Heavy- and light-chain variants of an antibody Fv against a DUF211 domain-containing protein

Target, a DUF211 domain-containing protein from Pseudomonadota: MIKLTRLVLDVLKPHQPNSYAFATRLAEVKPGLVVNLMVVEMDEHTHTIQLEIVGSDIPLDEIEDAINELGGSLHSIDEVQVENTTDDSSVGDA

Starting Fv: VH: QVQLVQSGAEVKKPGASVKVSCKAFGYTFTSYNIHWVRQAPGQGLEWVGWINPRYGITNYAQKFQGRVTMTRDTSISTAYMELSRLRSDDTAVYYCARMDGKNKYFGIWGQGTMVTVSS VL: DIQMTQSPSSVSASVGDRVTIACRASESIIKGLNWYQQRPGKAPQLLIYAASTLASGVPSRFSGSGSGTDFTLTINSLQPEDFATYYCQQTYDGFTTFGGGTKLEIK

A model of the two together, with the target as the first chain:
């Protein structure tokens, strides 16, 4: 019924893994996720990144687990979008 | 029971290399990062680096960059730390520790491996 | 790099005393601060994480406080088993850094 469809996250990421590998692992959490990673600030040892994740039912706990596994730290959830869906498409059309 | 079991003590000459193992029991090895921390006799704790066992991704403290290599073998749930071009000031107990990914602490430590570097 | 300064480096105290150990970060680590106890010849053991949360099985005479850059570990009513070395650790930036340690000795 209620589905999480978009997240914007503020994350502190170590230099390794690189941005491509980091975003790839997050996208692998569930088929259908779209992950956009933007580097906001670069320090000697870390990057401050903004992650935008879009999907039809985003598994937030699994996203956090993947971030932590890759050495990242979730500092804040900056945007959240939810949908109340009545996903019975044959009934909802008429 | 969750535990980390390390290889035995090593005595090495300057210029040699040492490889310490850390075998995990009682949990899913690939789900937690393994950190290495050393302690010279009578001194404090010094972080060396970490490895992600699932992907083999590593991050090393700058002091050890170029001399340390961390690897793992997921088929036997074992992490390794190799330190090359050893010096007398590398004499220390080397610990592996499991990082709690969410809360960012070391809750499980290996028993330590004494590495002695002497001429 | 985030540097951790721990004080005092050693303290002598008696059973039943109250002891306070300080840890200061060179920049804000919010609550990304842990405390460990290490007995001679043993690996460190977690006491406190996230500045103030007691780890499972840790006696309530241990407490942690602080946020930002200044943190303290307090031990109320010292017991014989509390004579050990204590370390703070920051884990805020993923490149964990330990304080220099505080050796707690029997008077």
């Amino acid at each position: 019924m209620i589905k999480l469809t978009r997240l914007v996250l503020d994350v502190l990421k170590p230099h390794q893994p690189n941005s491509y590998a980091f975003a790839t692992r997050l996208a692998e959490v569930k088929p259908g996720l779209v992950v956009n990673l933007m580097v906001v600030e670069m320090d000697e040892h870390t990057h401050t990144i903004q992650l935008e994740i879009v999907g039809s039912d985003i598994p937030l706990d699994e996203i956090e687990d993947a971030i932590n596994e890759l050495g990242g730290s979730l500092h804040s959830i900056d945007e959240v979008q939810v949908e109340n869906t009545t996903d019975d498409s044959s009934v909802g059309d008429a | 029971q969750v535990q980390l079991v390390q290889s035995g003590a090593e005595v090495k000459k300057p210029g040699a290399s040492v490889k310490v193992s850390c075998k995990a029991f009682g949990y899913t090895f690939t789900s937690y990062n393994i950190h290495w921390v050393r302690q010279a006799p009578g001194q404090g704790l010094e972080w060396v680096g970490w490895i992600n066992p699932r992907y083999g991704i590593t991050n090393y403290a700058q002091k050890f960059q170029g001399r340390v290599t961390m690897t793992r073998d997921t088929s036997i749930s074992t992490a390794y730390m190799e330190l090359s071009r050893l010096r007398s000031d590398d004499t220390a107990v080397y610990y592996c520790a499991r990082m709690d990914g969410k809360n960012k602490y070391f809750g499980i430590w290996g028993q330590g491996t004494m590495v002695t570097v002497s001429s | 790099d985030i540097q951790m300064t721990q004080s005092p480096s050693s303290v002598s105290a008696s059973v039943g005393d109250r002891v306070t150990i300080a840890c200061r970060a060179s920049e804000s680590i919010i609550k990304g601060l842990n405390w460990y106890q290490q007995r001679p010849g043993k690996a460190p053991q977690l006491l406190i994480y996230a500045a103030s949360t007691l780890a499972s099985g840790v006696p309530s005479r241990f407490s942690g406080s602080g946020s930002g850059t200044d943190f303290t570990l307090t031990i109320n009513s010292l017991q014989p088993e509390d004579f050990a070395t204590y370390y703070c650790q920051q884990t805020y930036d993923g490149f964990t850094t330990f304080g220099g340690g505080t050796k707690l000795e029997i008077k």

In the starting model, the heavy chain covered helical target residues R25, N68, E69 and L70 and loop residues Q16, P17, G71 and G72. The light chain met target strand residues L12, T46 and H75 and loop residue H45. Fv residues are labelled heavy-chain or light-chain, and numbering is sequential along each chain. All structures and effects on binding were computational predictions, and none was measured.

(1) In the light-chain F95N mutant, predicted target binding was greatly diminished relative to the starting Fv, the initial baseline. The CDR-L3 phenylalanine had rested against target H45 and T46, whereas the mutant could not be placed reliably on the target. A small polar amide was probably a poor substitute for the ring's broad nonpolar face.

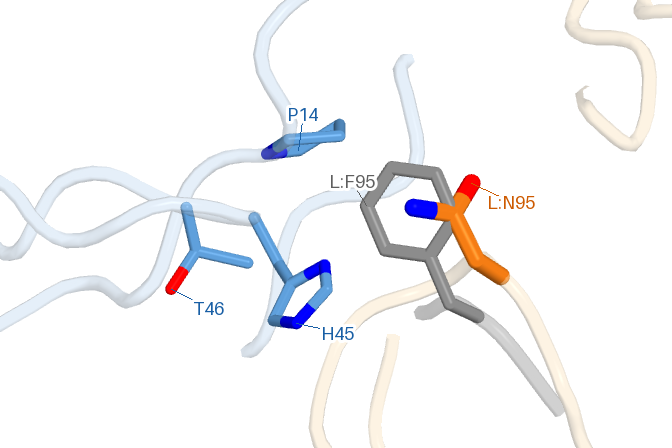
Light-chain F95N, with the old side chain in gray, the new one in orange, and target P14, H45 and T46 in blue. Each close-up shows one of several predicted models, with close polar atoms joined by dashes; the discussion ignores those that don't recur across predictions.

(2) Once heavy-chain T58L and K102N were made, the modelled interaction was severely undermined. The threonine had only grazed target Q16, and the lysine target N68, yet no dependable binding arrangement emerged for the variant. Such marginal contacts did not explain the loss, and the effects of the mutations could not be separated.

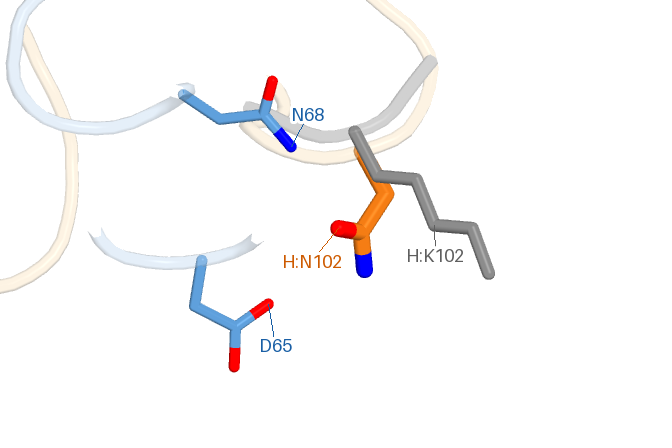
Heavy-chain K102N, overlaid on the baseline pose, with target D65 and N68.

(3) For the heavy-chain Y55L variant, predicted affinity fell far below the baseline. The CDR-H2 tyrosine had lain against target R25 and L70; with leucine, the bound position was uncertain. Hydrophobicity alone seemed insufficient, perhaps because a flat aromatic ring suits both an arginine and an aliphatic neighbor.

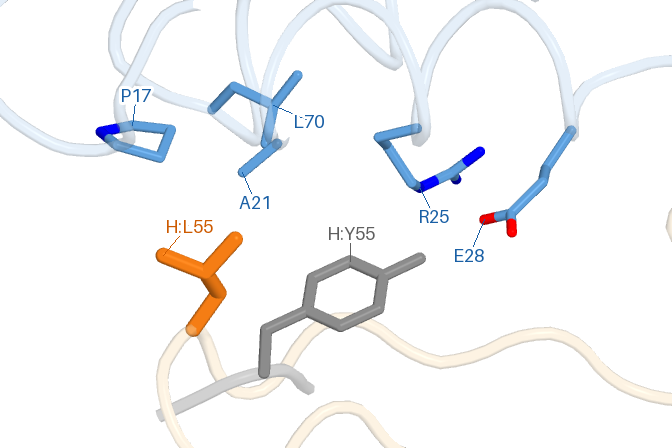
Heavy-chain Y55L with target P17, A21, R25, E28 and L70.

(4) Versus the baseline, the design combining heavy-chain N59Y and light-chain Y92V was predicted to be a much weaker binder. The asparagine had hydrogen-bonded to the backbone of target Q16, and the light-chain tyrosine had covered target L12 and H75. No reliable complex was obtained. Loss of the amide, loss of the ring or both could have been responsible.

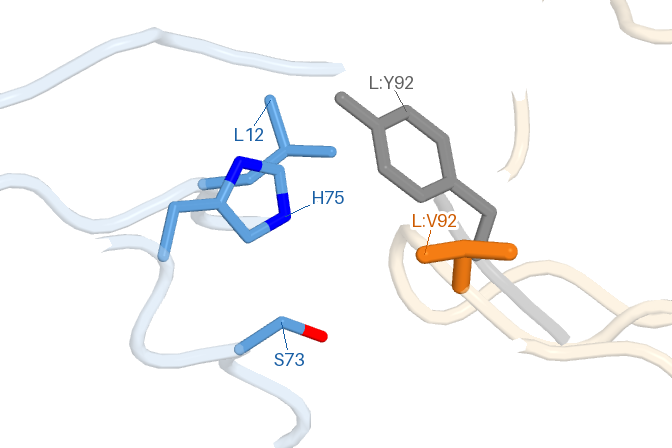
Light-chain Y92V, overlaid on the baseline pose, with target L12, S73 and H75.

(5) Heavy-chain N52R sharply weakened computed affinity. The asparagine had hydrogen-bonded to the backbone of target E69, and the arginine variant had no well-defined placement. Backbone hydrogen bonds demand precise spacing, which the much longer side chain probably could not provide.

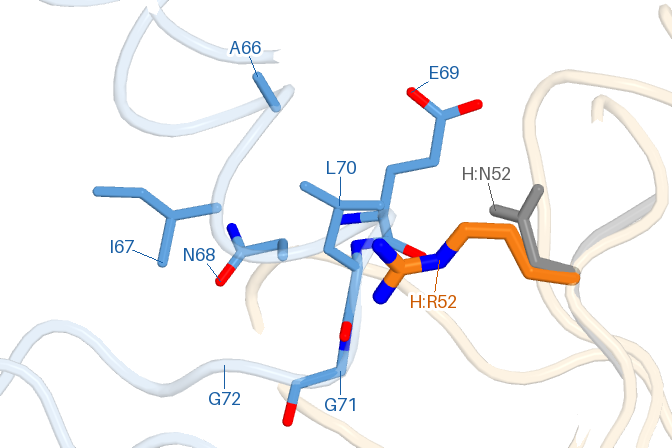
Heavy-chain N52R, overlaid on the baseline pose, with target A66 through G72.

(6) Against the target, the heavy-chain T30R/G101I variant was predicted to perform better than the baseline. Heavy-chain position 30 only brushed target E69 with either side chain. In CDR-H3, isoleucine kept the glycine's backbone hydrogen bond to target N68 and added packing against target D65. Elsewhere, heavy-chain K102 gained a salt bridge to target D65, heavy-chain K104 a hydrogen bond to target S73, and heavy-chain W50 contact with target L70. This suggested a better-seated CDR-H3, although neither mutation was tested alone. Both were carried forward.

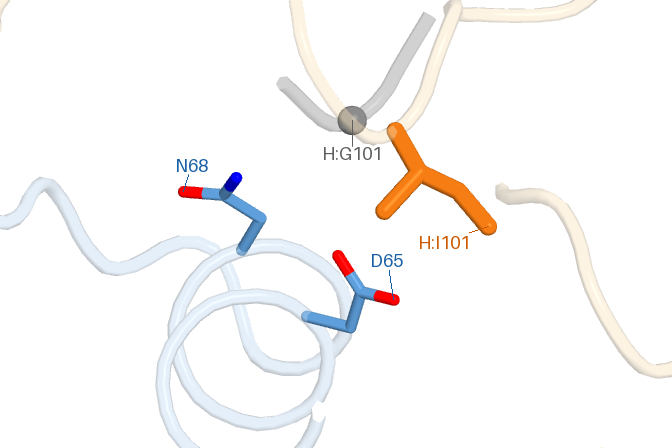
Heavy-chain G101I with target D65 and N68.

(7) In the light-chain G94P mutant, predicted binding was enhanced. Glycine had scarcely reached target G71, whereas proline nestled against target L12, P14 and T46. Its ring probably supplied nonpolar surface while stiffening CDR-L3. Light-chain D1 lost its hydrogen bond to target H45, and light-chain Y92 and F95 lost packing with target L12 and P14, respectively. The mutation joined the baseline.

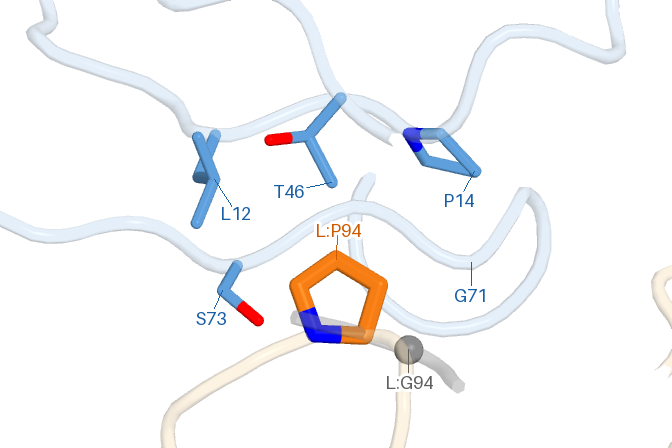
Light-chain G94P with target L12, P14, T46, G71 and S73.

(8) Once heavy-chain R54Y and T58S were made, the modelled interaction was undermined. The arginine's salt bridge to target E69 gave way to a glancing tyrosine contact, while serine, like threonine, only skimmed target Q16. Heavy-chain N59 lost packing with target P14, and light-chain P94 gained it with target G71. Removal of the charge pair was the likeliest cause, though it was not isolated.

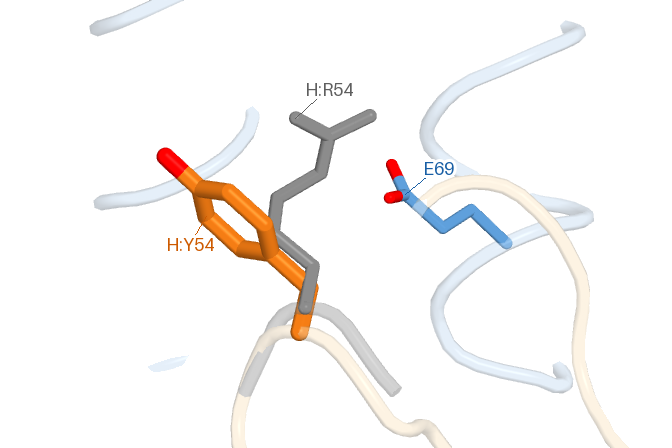
Heavy-chain R54Y with target E69.

(9) For the design with heavy-chain I57Y and light-chain I30R, predicted affinity rose far above the baseline. Heavy-chain I57 had leaned on target Q16 and P17; tyrosine spanned target P17 and L70 and hydrogen-bonded to target R25. Light-chain I30 had made no persistent contact, but arginine hydrogen-bonded to the backbone of target H75. Heavy-chain T58 also gained a backbone hydrogen bond to target Q16, and heavy-chain K102 packed against target D65. Longer side chains with polar tips plausibly helped at either site, and both mutations were retained.

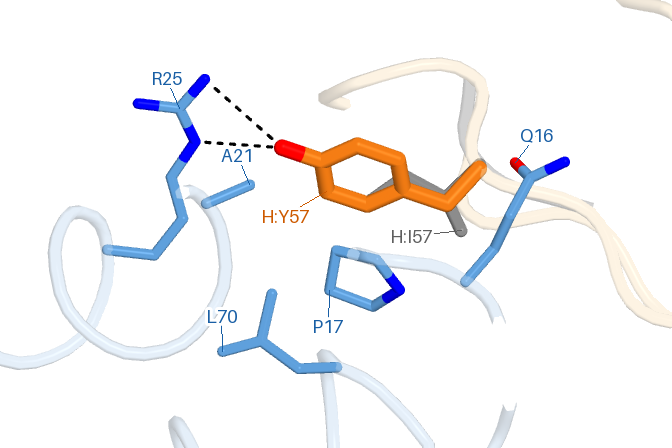
Heavy-chain I57Y with target Q16, P17, A21, R25 and L70.

(10) Versus the baseline, the heavy-chain N52I/Y55N variant was expected to bind far more weakly. Isoleucine traded the hydrogen bond to the target E69 backbone for packing against target L70, and the new asparagine gave up most of the tyrosine's contact with target R25 and L70. Heavy-chain Y57 lost its hold on those same residues, and heavy-chain R54 came near the like-charged target R25. The CDR-H2 contacts appeared interdependent, consistent with designs 3 and 5.

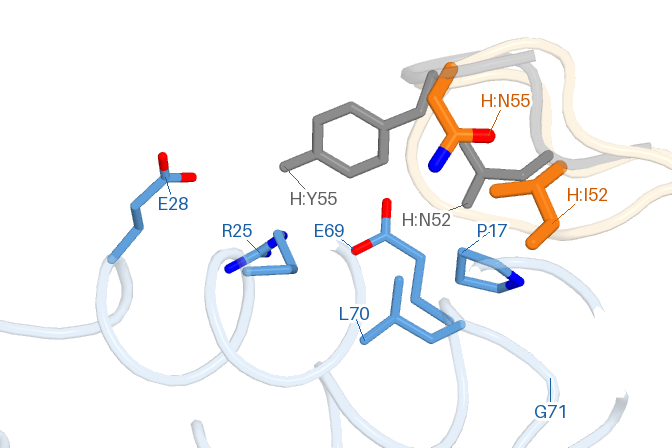
Heavy-chain N52I and Y55N with target P17, R25, E28, E69, L70 and G71.

(11) Heavy-chain T58N with light-chain F95W left computed affinity about as it was. The backbone hydrogen bond from heavy-chain position 58 to target Q16 faded to a faint contact, and tryptophan packed against target H45 but no longer T46. Taken with design 1, this suggested that another aromatic ring could serve at light-chain position 95. Neither mutation was kept.

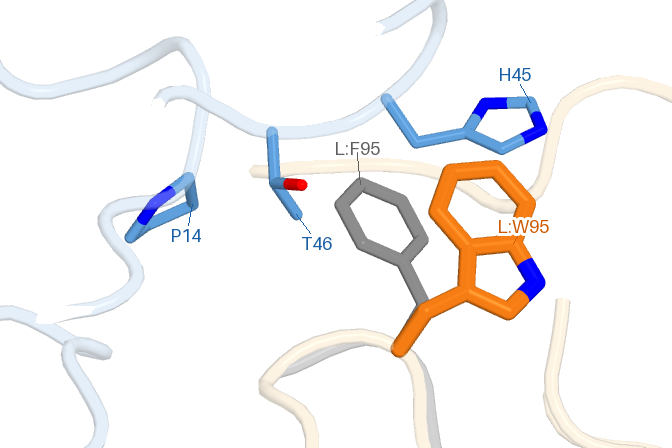
Light-chain F95W with target P14, H45 and T46.

(12) Against the target, the light-chain T91S variant performed on par with the baseline in the predictions. Threonine had hardly met target S73, and serine made no lasting contact, so the methyl group seemed dispensable. New hydrogen bonds from heavy-chain Q62 to target E44 and H45 brought no evident benefit, and the baseline was unchanged.

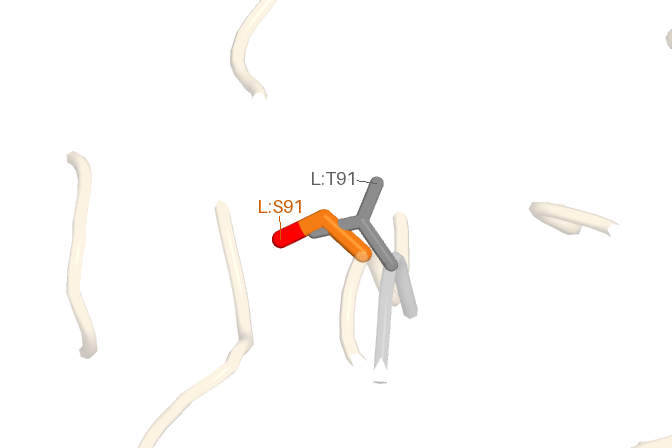
Light-chain T91S, with no target residue near enough to be drawn.

(13) In the heavy-chain K104T mutant, predicted binding was greatly diminished. Lysine had lain along target N68 and hydrogen-bonded to target S73 and the G72 backbone. Threonine, probably too short to do the same, merely grazed target N68. Hydrogen bonds from heavy-chain Y57 to target R25 and heavy-chain T58 to target Q16 also disappeared.

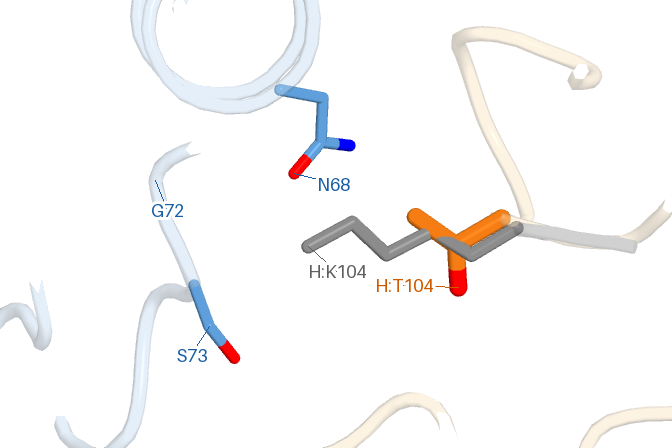
Heavy-chain K104T with target N68, G72 and S73.

(14) Once heavy-chain K102Y was made, the modelled interaction was severely undermined. Tyrosine still packed against target D65, but a hydrogen bond replaced the salt bridge. Heavy-chain I101 also lost its packing there, and heavy-chain K104 its bond to target S73. Positive charge appeared important beside this acidic residue, in keeping with the neutral asparagine of design 2.

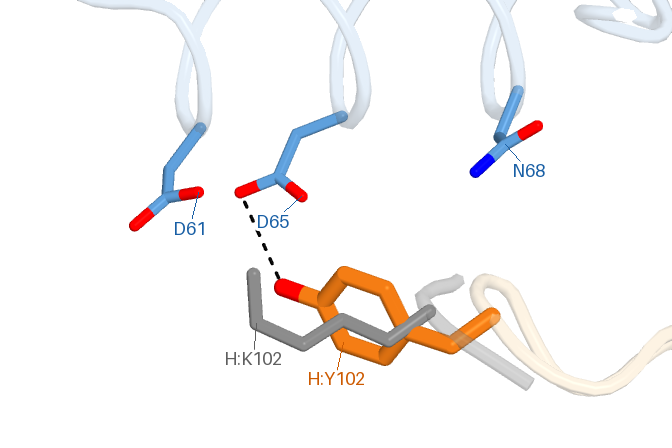
Heavy-chain K102Y with target D61, D65 and N68.

(15) For the heavy-chain W50P variant, predicted affinity rose relative to the baseline. Tryptophan had covered target L70 and G71, whereas proline made no sustained target contact. Heavy-chain N59 gained packing against target Q16, and heavy-chain K104 lost its bond to target S73. These contacts did not explain the improvement. The mutation was retained.

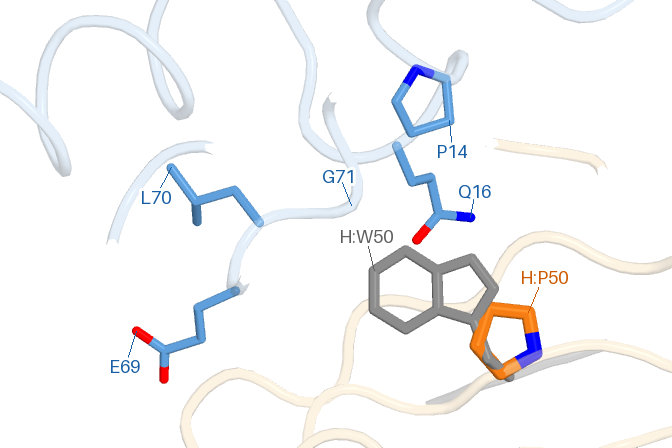
Heavy-chain W50P with target P14, Q16, E69, L70 and G71.

Design 15 was the best overall, with a confidently modelled interface and far better predicted binding than the starting Fv. It carried heavy-chain T30R, W50P, I57Y and G101I and light-chain I30R and G94P.

Final Fv: VH: QVQLVQSGAEVKKPGASVKVSCKAFGYTFRSYNIHWVRQAPGQGLEWVGPINPRYGYTNYAQKFQGRVTMTRDTSISTAYMELSRLRSDDTAVYYCARMDIKNKYFGIWGQGTMVTVSS VL: DIQMTQSPSSVSASVGDRVTIACRASESIRKGLNWYQQRPGKAPQLLIYAASTLASGVPSRFSGSGSGTDFTLTINSLQPEDFATYYCQQTYDPFTTFGGGTKLEIK

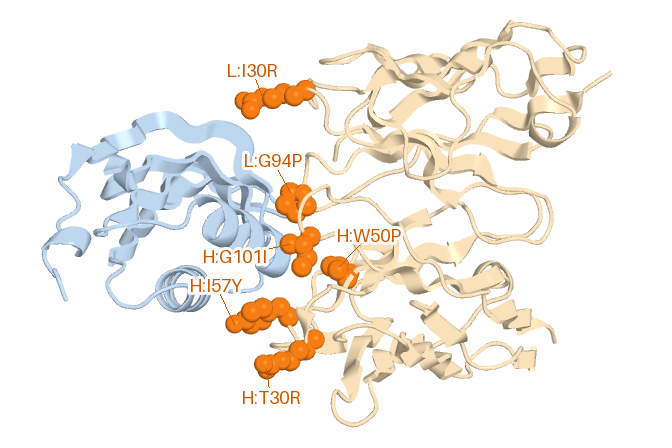
The final complex, with the target in pale blue, the Fv in pale orange and side chains differing from the start as orange spheres.

Overall, the predictions favored positive charge opposite the target's acidic helix: heavy-chain K102 at target D61 and D65 and, less certainly, heavy-chain R54 at target E69. They favored tyrosines at heavy-chain positions 55 and 57 over target P17, R25 and L70. Along the target backbone, they preferred the short amide of heavy-chain N52 at E69 and the long reach of heavy-chain K104 at G72. Around target L12, P14, H45 and T46, they favored light-chain P94 and an aromatic residue at light-chain position 95. Heavy-chain Y57 and I101 and light-chain R30 were supported only by paired mutations, while heavy-chain position 50 needed no direct contact. The changes to avoid, by these predictions, were neutralizing the salt bridges, shortening heavy-chain K104, placing bulkier residues at heavy-chain position 52, and removing the rings of heavy-chain Y55, light-chain F95 and possibly light-chain Y92.